# Side-chain swaps in a nanobody directed at CheW

The target was the chemotaxis protein CheW from Angelakisella massiliensis.

Target sequence: MEEHYLVEAEEGALTVPSELEDAERKEKYLLFTSNQLLFGVQVKYTLEIINGYSFTTLPLVPSYIRGIINLRGQIIPIIDVRSMLGGEKTENDCIVTLNIEDNILGLLVDSVERIIELDPSTILPSPSKTLNGLVSGMCSLSDEQTMLLLDCAQLLRQP

Starting nanobody (VHH) sequence: QVQLVESGGGLVQAGGSLRLSCAASGSIFAIWVMGWYRQAPGKQREVVATSLSADYTKYADSVKGRFTISRDNDKNTVDLQMNNLKPEDTADYYCRAILEDEDGVLQEYWGQGTQVTVSS

Here is the predicted structure of the unmutated complex.
């Protein structure tokens, strides 16, 4: 029974360490814009931001698959975020690459904005489970913008 | 087709009150965010108040304590009660929504605006 190593001083000193532990509970999110909406993805899934790649289109794929690119010898599928959410195709070449459960893919977005830290408990659940909950939450940011959270795991579950 | 229509603007003396209303109509599956923005002559459009849910609202610092946003999900409306109006509140007021239509399309919508003029 050593899972609870308790000392009186440890119990009485938790206020300061708990504030530092709360800061460690904040997570980083990469913000990007698609179709004038502000989205966030957890930084732990992001690899890099790239542009200037030529897309190779694929036959017989869902319309939201923009195509593939060759990133340093690796073939990576590119998802057009506007198209996935029911909008018109994205007109630029800004790509956020992600590693999700050892699958590398890219999100084609309008622009990448910045990285923020926020407490995940401040993210409100989405009012809809459309696309298997791909847009899983929303959060009011300090600059009065609303962040829409993409659940990266659900990107792998899209038909 | 989804449309947002504002009403309730007008001319009011400083210290007075107005209530703006915005109604969303069309094939709406779910409303994610509704809110109010404003744009004064020669200035950029700015957020006034946002409703993310029935229990979660945010206000610009300049209107806190004077303005109250309220949302009616049964009527698909969002209202802005504006009290103790000041000349600097003079602007075009726009309703904004992020909503999902019946086809699952999630996008931003804006109304055409309603003018509020506060005389000194």
């Amino acid at each position: 029974m050593e899972e609870h190593y308790l000392v009186e001083a440890e119990e009485g000193a938790l206020t300061v360490p708990s504030e530092l532990e709360d800061a460690e509970r904040k997570e980083k999110y990469l913000l990007f814009t698609s179709n004038q909406l502000l989205f966030g993805v957890q930084v732990k899934y992001t690899l890099e931001i790239i542009n200037g790649y030529s897309f190779t289109t694929l036959p017989l794929v869902p319309s939201y698959i923009r195509g593939i690119i060759n990133l340093r010898g690796q073939i990576i599928p590119i998802i057009d975020v506007r198209s996935m959410l029911g909008g018109e195709k994205t007109e630029n070449d800004c790509i956020v690459t992600l590693n999700i459960e050892d699958n590398i893919l890219g999100l084609l977005v309008d622009s990448v904005e910045r990285i923020i830290e926020l407490d995940p408990s401040t993210i409100l659940p989405s009012p809809s489970k459309t696309l298997n909950g791909l847009v899983s939450g929303m959060c009011s940011l300090s600059d009065e913008q609303t962040m829409l959270l993409l659940d990266c795991a659900q990107l792998l579950r899209q038909p | 087709q989804v449309q947002l229509v504002e009403s309730g603007g007008g001319l009011v003396q400083a210290g007075g009150s107005l209530r703006l209303s915005c109604a969303a109509s069309g094939s709406i599956f779910a409303i994610w965010v509704m809110g109010w923005y404003r744009q004064a002559p020669g200035k950029q459009r700015e957020v006034v108040a946002t409703s993310l849910s029935a229990d979660y609202t945010k206000y610009a610092d300049s209107v806190k304590g004077r303005f109250t946003i309220s949302r009616d999900n049964d009527k698909n409306t969002v209202d802005l009660q504006m009290n103790n109006l000041k000349p600097e509140d003079t602007a075009d007021y726009y309703c904004r929504a992020i909503l999902e239509d019946e086809d699952g399309v999630l996008q931003e919508y804006w109304g055409q605006g309603t003018q509020v003029t506060v005389s000194s």

The site on CheW combined hydrophobic strand residues (L37, F39, M138, L148), a helix end at L85, and loops that included S126 to L131 and L141 to E144. All structures and binding effects described here were computed, not measured.

Each round modified the parent sequence, meaning the best design up to that point. Swapped residues belong to the nanobody, and their contact partners to CheW. Numbering is sequential along each chain and follows no antibody scheme.

## 1. K58R

K58 in CDR2 only grazed CheW S140. K58R yielded a binder predicted to be about equivalent to the parent sequence, and was not kept. Arginine packed against S140 and hydrogen-bonded to it, but nanobody Y56 lost its packing there, so the changes may have cancelled.

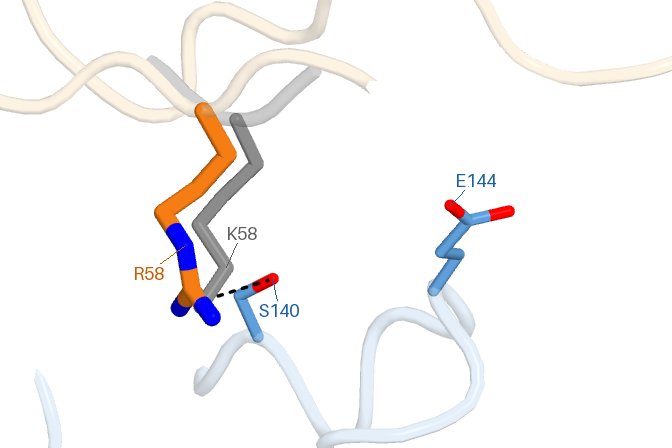
K58R near CheW S140 and E144, with the old side chain gray, the new one orange and target residues blue. Each close-up shows one of several predicted models, with close polar atoms joined by dashes; the discussion ignores those that don't recur across predictions.

## 2. W32F

W32 in CDR1 lay against CheW S126, P127, S128, V135 and M138. Predicted affinity after W32F was greatly improved, and the variant became the parent sequence. Phenylalanine retained P127, V135 and M138, while nanobody V33 gained contact with T146, and L106 with L37. The smaller ring probably let neighboring residues settle closer to the target.

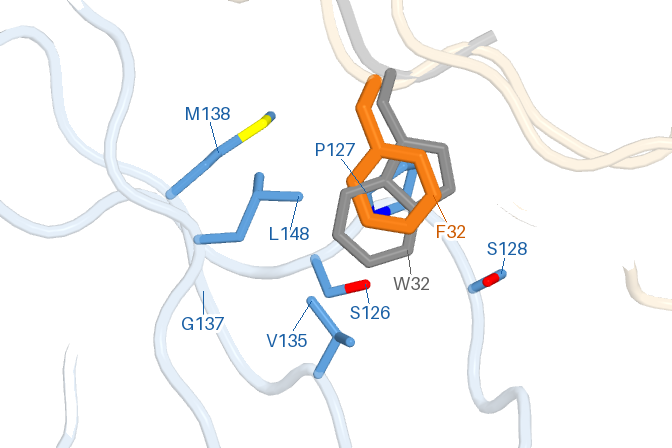
W32F among CheW P127, S128, V135 and M138.

## 3. D101T+E108T

In CDR3, D101 had no stable contact and E108 rested on CheW Q36. With D101T+E108T, predicted binding moved downward, and the pair was dropped. T101 likewise found no partner, while T108 hydrogen-bonded to the Q36 backbone. That bond may have been a poor substitute for glutamate's packing, although neither swap was tested alone.

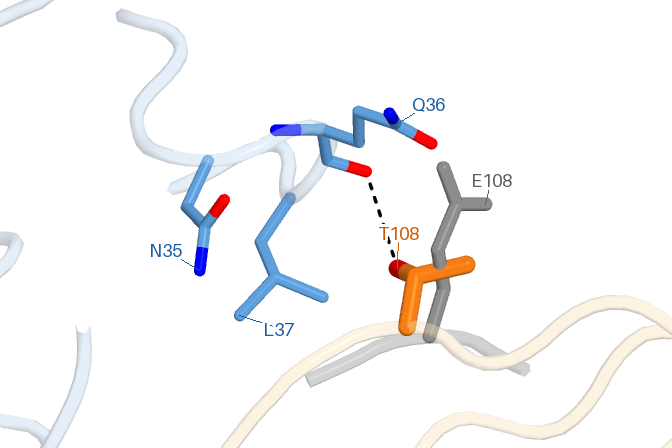
E108T beside CheW N35, Q36 and L37.

## 4. F29S+V105T

F29 in CDR1 packed against CheW T130, and V105 in CDR3 against G86. Following F29S+V105T, the target was expected to be bound better than by the parent sequence, and both swaps were carried forward.

S29 merely brushed K129 and T130, and T105 stayed on G86. Elsewhere, nanobody F32 reached L148 and K58 hydrogen-bonded to S140 and the L141 backbone, while L52 lost M138 and C139. These changes suggested a small resettling of the interface, attributable to neither swap individually.

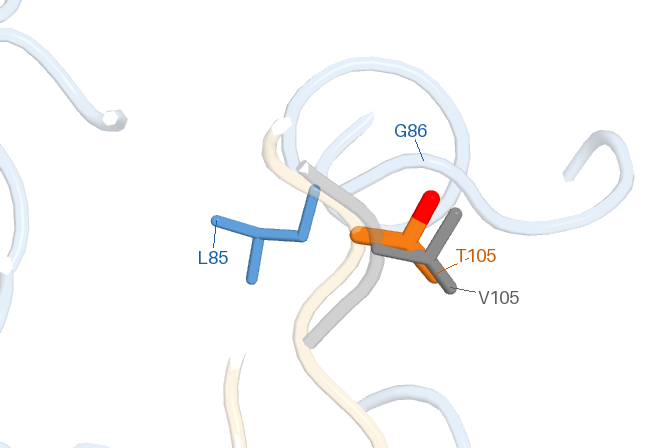
V105T beside CheW L85 and G86.

## 5. K58R

K58 now formed hydrogen bonds with CheW S140 and the L141 backbone. Modelled binding after K58R appeared unchanged, and lysine stayed. Arginine kept the S140 bond, packed against S142 and formed a salt bridge with D143, which nanobody V47 also contacted. Loss of the L141 bond, or the cost of desolvating charged groups, may have offset these additions.

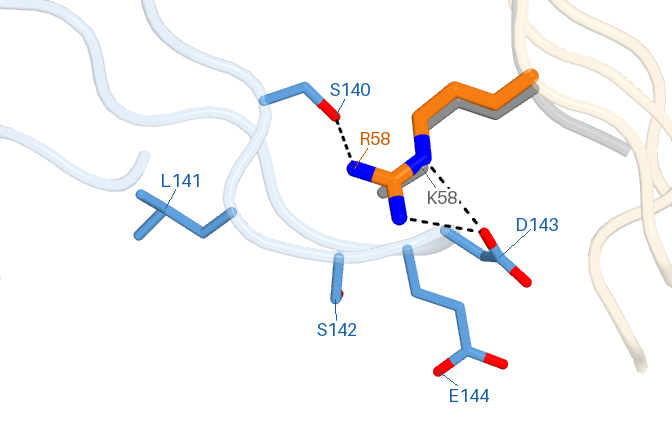
K58R alongside CheW S140 to E144.

## 6. E100T+T105L

E100 in CDR3 lay against CheW S128, T130 and L131, hydrogen-bonding to S128, T130 and the backbone of K129 and T130. T105 contacted G86. Against the parent sequence, E100T+T105L was predicted to bind far worse and was discarded.

T100 scarcely reached L131, while L105 remained on G86. The nanobody shifted, with F32 losing S128 and L148, and K58 its L141 bond. Threonine was probably too short to replace glutamate's hydrogen bonds, though T105L may have contributed.

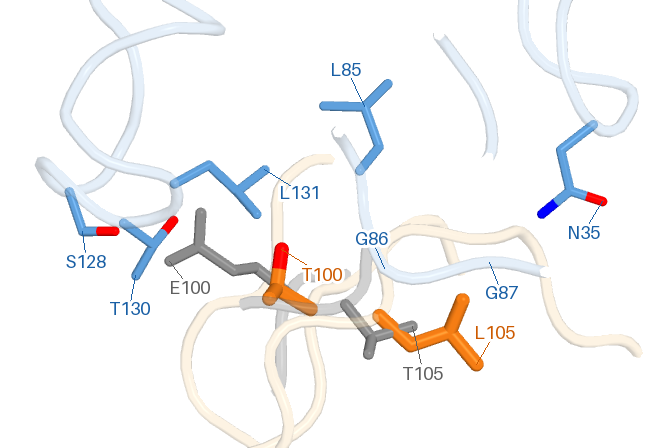
E100T+T105L with CheW L85, G86, S128, T130 and L131.

## 7. F32V+Q107M

F32 sat among CheW P127, S128, V135, M138 and L148, whereas Q107 in CDR3 only skimmed N35 and L37. F32V+Q107M yielded a much looser predicted binder and was not kept. The variant could not be placed reliably on CheW, leaving its contacts unknown. Removing the ring from a hydrophobic patch was a plausible cause, but it was not separated from Q107M.

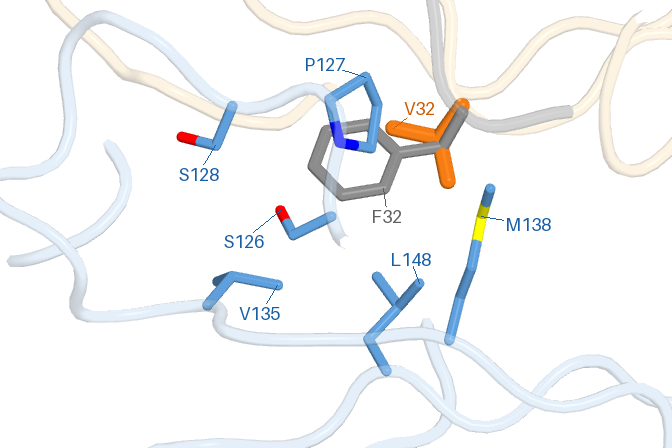
F32V superimposed on the earlier design's pose, near CheW P127, V135, M138 and L148.

## 8. S29L+G104W+L106M

S29 lightly touched CheW K129 and T130, as G104 in CDR3 did L85, G86, T130 and L131. L106 packed against L37, F39, L85 and L131 and shared a backbone hydrogen bond with L85. Computed affinity after the three swaps was sharply reduced, so the parent sequence stood.

L29 grazed T130, and W104 packed against it. M106 kept the backbone bond and L37, but exchanged its other partners for V135 and L148. Nanobody A30, V47 and L52 gained contacts, whereas F32 lost L148 and K58 lost its hydrogen bonds. Added bulk may have disturbed the fit, with no single swap identifiable as the cause.

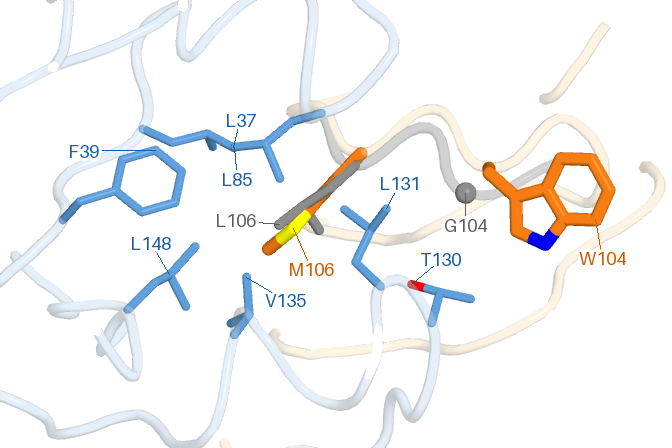
G104W+L106M with CheW L37, F39, L85, T130, V135 and L148.

## 9. I31W

I31 in CDR1 made only marginal contact with CheW P127. With I31W, predicted binding moved steeply downward, and isoleucine was retained. Tryptophan engaged P127 no better. Nanobody L52 gained M138, but F32 lost L148, K58 its L141 bond and E100 its packing against S128. The large ring may have acted indirectly, by perturbing the loop carrying F32.

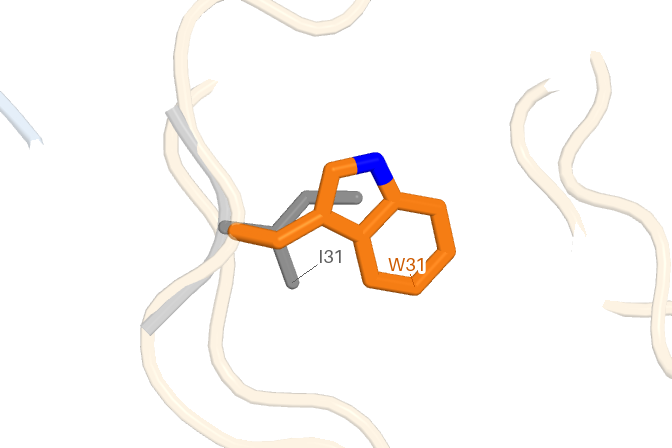
I31W, with no CheW residue close enough to be drawn.

## 10. K58R+Y59S+D101T

K58 hydrogen-bonded to CheW S140 and the L141 backbone, its CDR2 neighbor Y59 had no persistent contact, and D101 brushed T130. Following K58R+Y59S+D101T, the target was expected to be bound better, and this variant became the parent sequence.

R58 engaged S140, S142 and D143 as in round 5, while S59 and T101 only grazed D143 and T130, respectively. Nanobody V47 gained D143, and L52 gained M138 and T146. Because K58R alone had been neutral, the benefit probably required one or both of the other swaps, perhaps through better seating of CDR2.

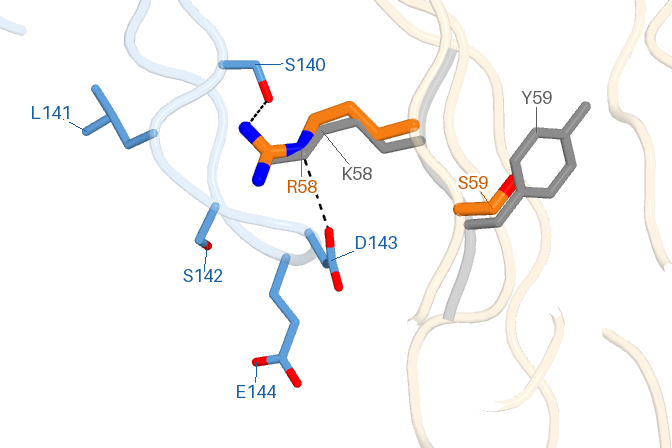
K58R+Y59S alongside CheW S140 to E144.

## 11. R58K

R58 had a hydrogen bond to CheW S140, packing against S142 and a salt bridge with D143. Modelled binding after R58K seemed essentially unchanged, and arginine remained. Lysine kept only the S140 bond, and nanobody E108 lost contact with Q36. The salt bridge therefore appeared dispensable to the gain in round 10.

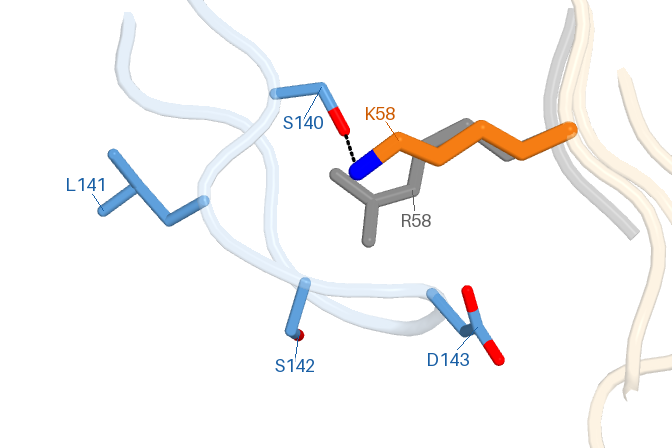
R58K alongside CheW S140 to D143.

## 12. R96Q

R96, at the base of CDR3, was only just in contact with CheW Q36. Relative to the parent sequence, R96Q was predicted to bind far worse and was dropped. Glutamine made no lasting contact, and the nanobody moved on the target. Its L52 lost T146, E100 lost the bond to the T130 backbone, and L106 lost its packing against L85. Arginine's direct contact did not explain so large an effect, which may have reflected its charge or its support of CDR3.

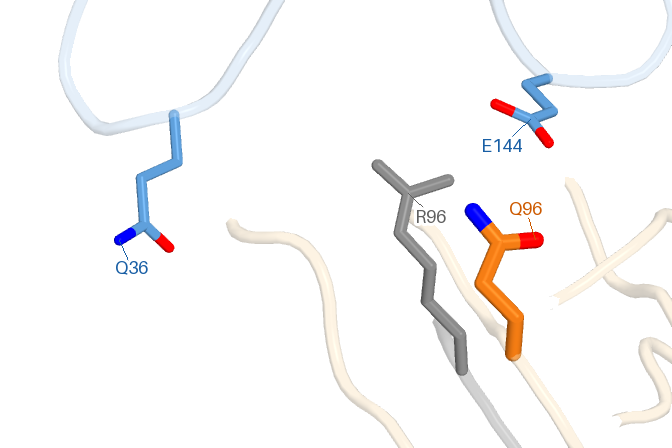
R96Q near CheW Q36 and E144.

## 13. S29D+F32I+Y56D

S29 skimmed CheW K129 and T130, F32 occupied the patch around V135 and M138, and Y56 in CDR2 covered L124 and S140. Together, the swaps yielded a much weaker predicted binder and were discarded. No dependable bound arrangement emerged. Loss of both aromatic rings was a likely cause, although the added negative charges could also have mattered.

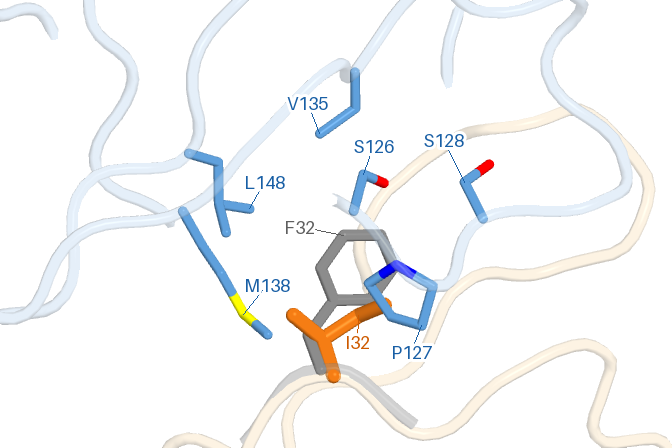
F32I superimposed on the earlier design's pose, near CheW P127, V135, M138 and L148.

## 14. E102R

E102 in CDR3 made glancing contact with CheW T130. Predicted affinity after E102R was about the same, and the swap was not adopted. Arginine touched T130 just as lightly, suggesting that this position was too peripheral for charge reversal to matter.

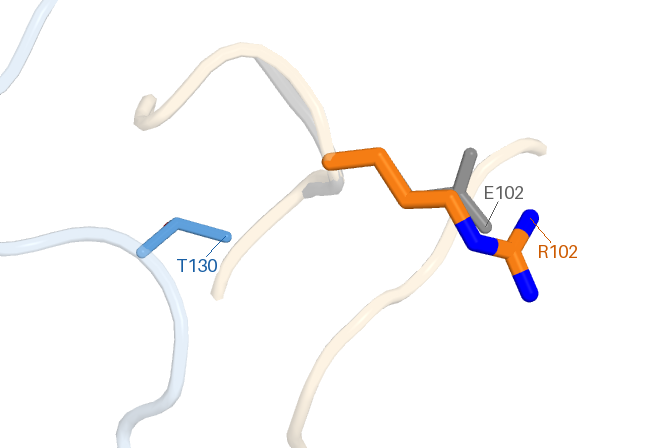
E102R near CheW T130.

## 15. T101P+T105L

T101 grazed CheW T130, and T105 rested on G86. With T101P+T105L, computed binding fell sharply, and both threonines were retained. P101 had no stable partner, while L105 spread across L85, G86 and G87. Nanobody A30 gained S128, but E100 lost its packing there and its bonds to the K129 and T130 backbone. Proline may have constrained the loop beside E100, although T105L, also present in round 6, could not be excluded.

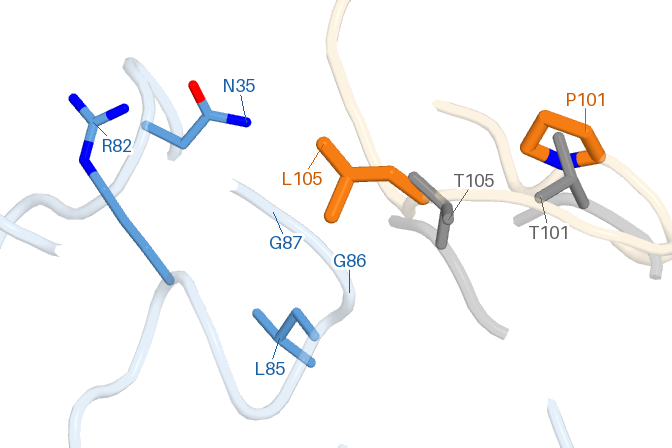
T101P+T105L with CheW L85, G86 and G87.

## 16. G104S

G104 lay just within reach of CheW L85, G86, T130 and L131. Following G104S, the target was expected to be bound about as well as by the parent sequence, so glycine stayed. Serine packed against T130 and hydrogen-bonded to its side chain and backbone. These bonds may only have compensated for displaced water or lost backbone freedom.

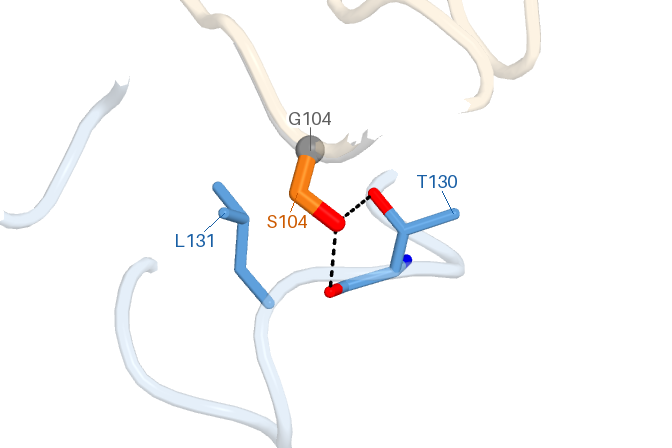
G104S beside CheW T130 and L131.

## The final design and what the predictions favored

The best design came from round 10. It carried F29S+W32F+K58R+Y59S+D101T+V105T and was predicted to bind far better than the starting nanobody, with a confidently modelled interface.

Final sequence: QVQLVESGGGLVQAGGSLRLSCAASGSISAIFVMGWYRQAPGKQREVVATSLSADYTRSADSVKGRFTISRDNDKNTVDLQMNNLKPEDTADYYCRAILETEDGTLQEYWGQGTQVTVSS

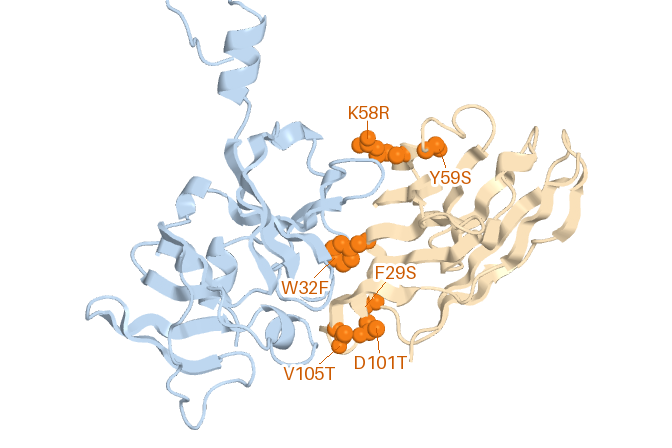
The final complex, with CheW pale blue, the nanobody pale orange and side chains differing from the start as orange spheres.

The predictions favored a hydrophobic center of well-fitted side chains. At nanobody position 32, facing CheW P127, V135, M138 and L148, phenylalanine far outperformed tryptophan, while multi-swap variants carrying valine or isoleucine fared poorly. Nanobody L52 and Y56 covered CheW L124 and S140, I98 and L106 met L37, and L106 also paired with the L85 backbone.

Around this center, the favored designs kept a long hydrogen-bond acceptor, E100, against the CheW S128 to T130 loop, and kept R96 despite its scant contact. Either lysine or arginine served at position 58, each bonding to CheW S140.

The predictions argued against tryptophan at nanobody position 31 and glutamine at 96. Less certainly, because they came only in combinations, they disfavored shortening E100, proline at 101, leucine at 105, aspartate at 56 and G104W+L106M. Extra polar contacts at positions 58 and 104 brought no predicted gain on their own.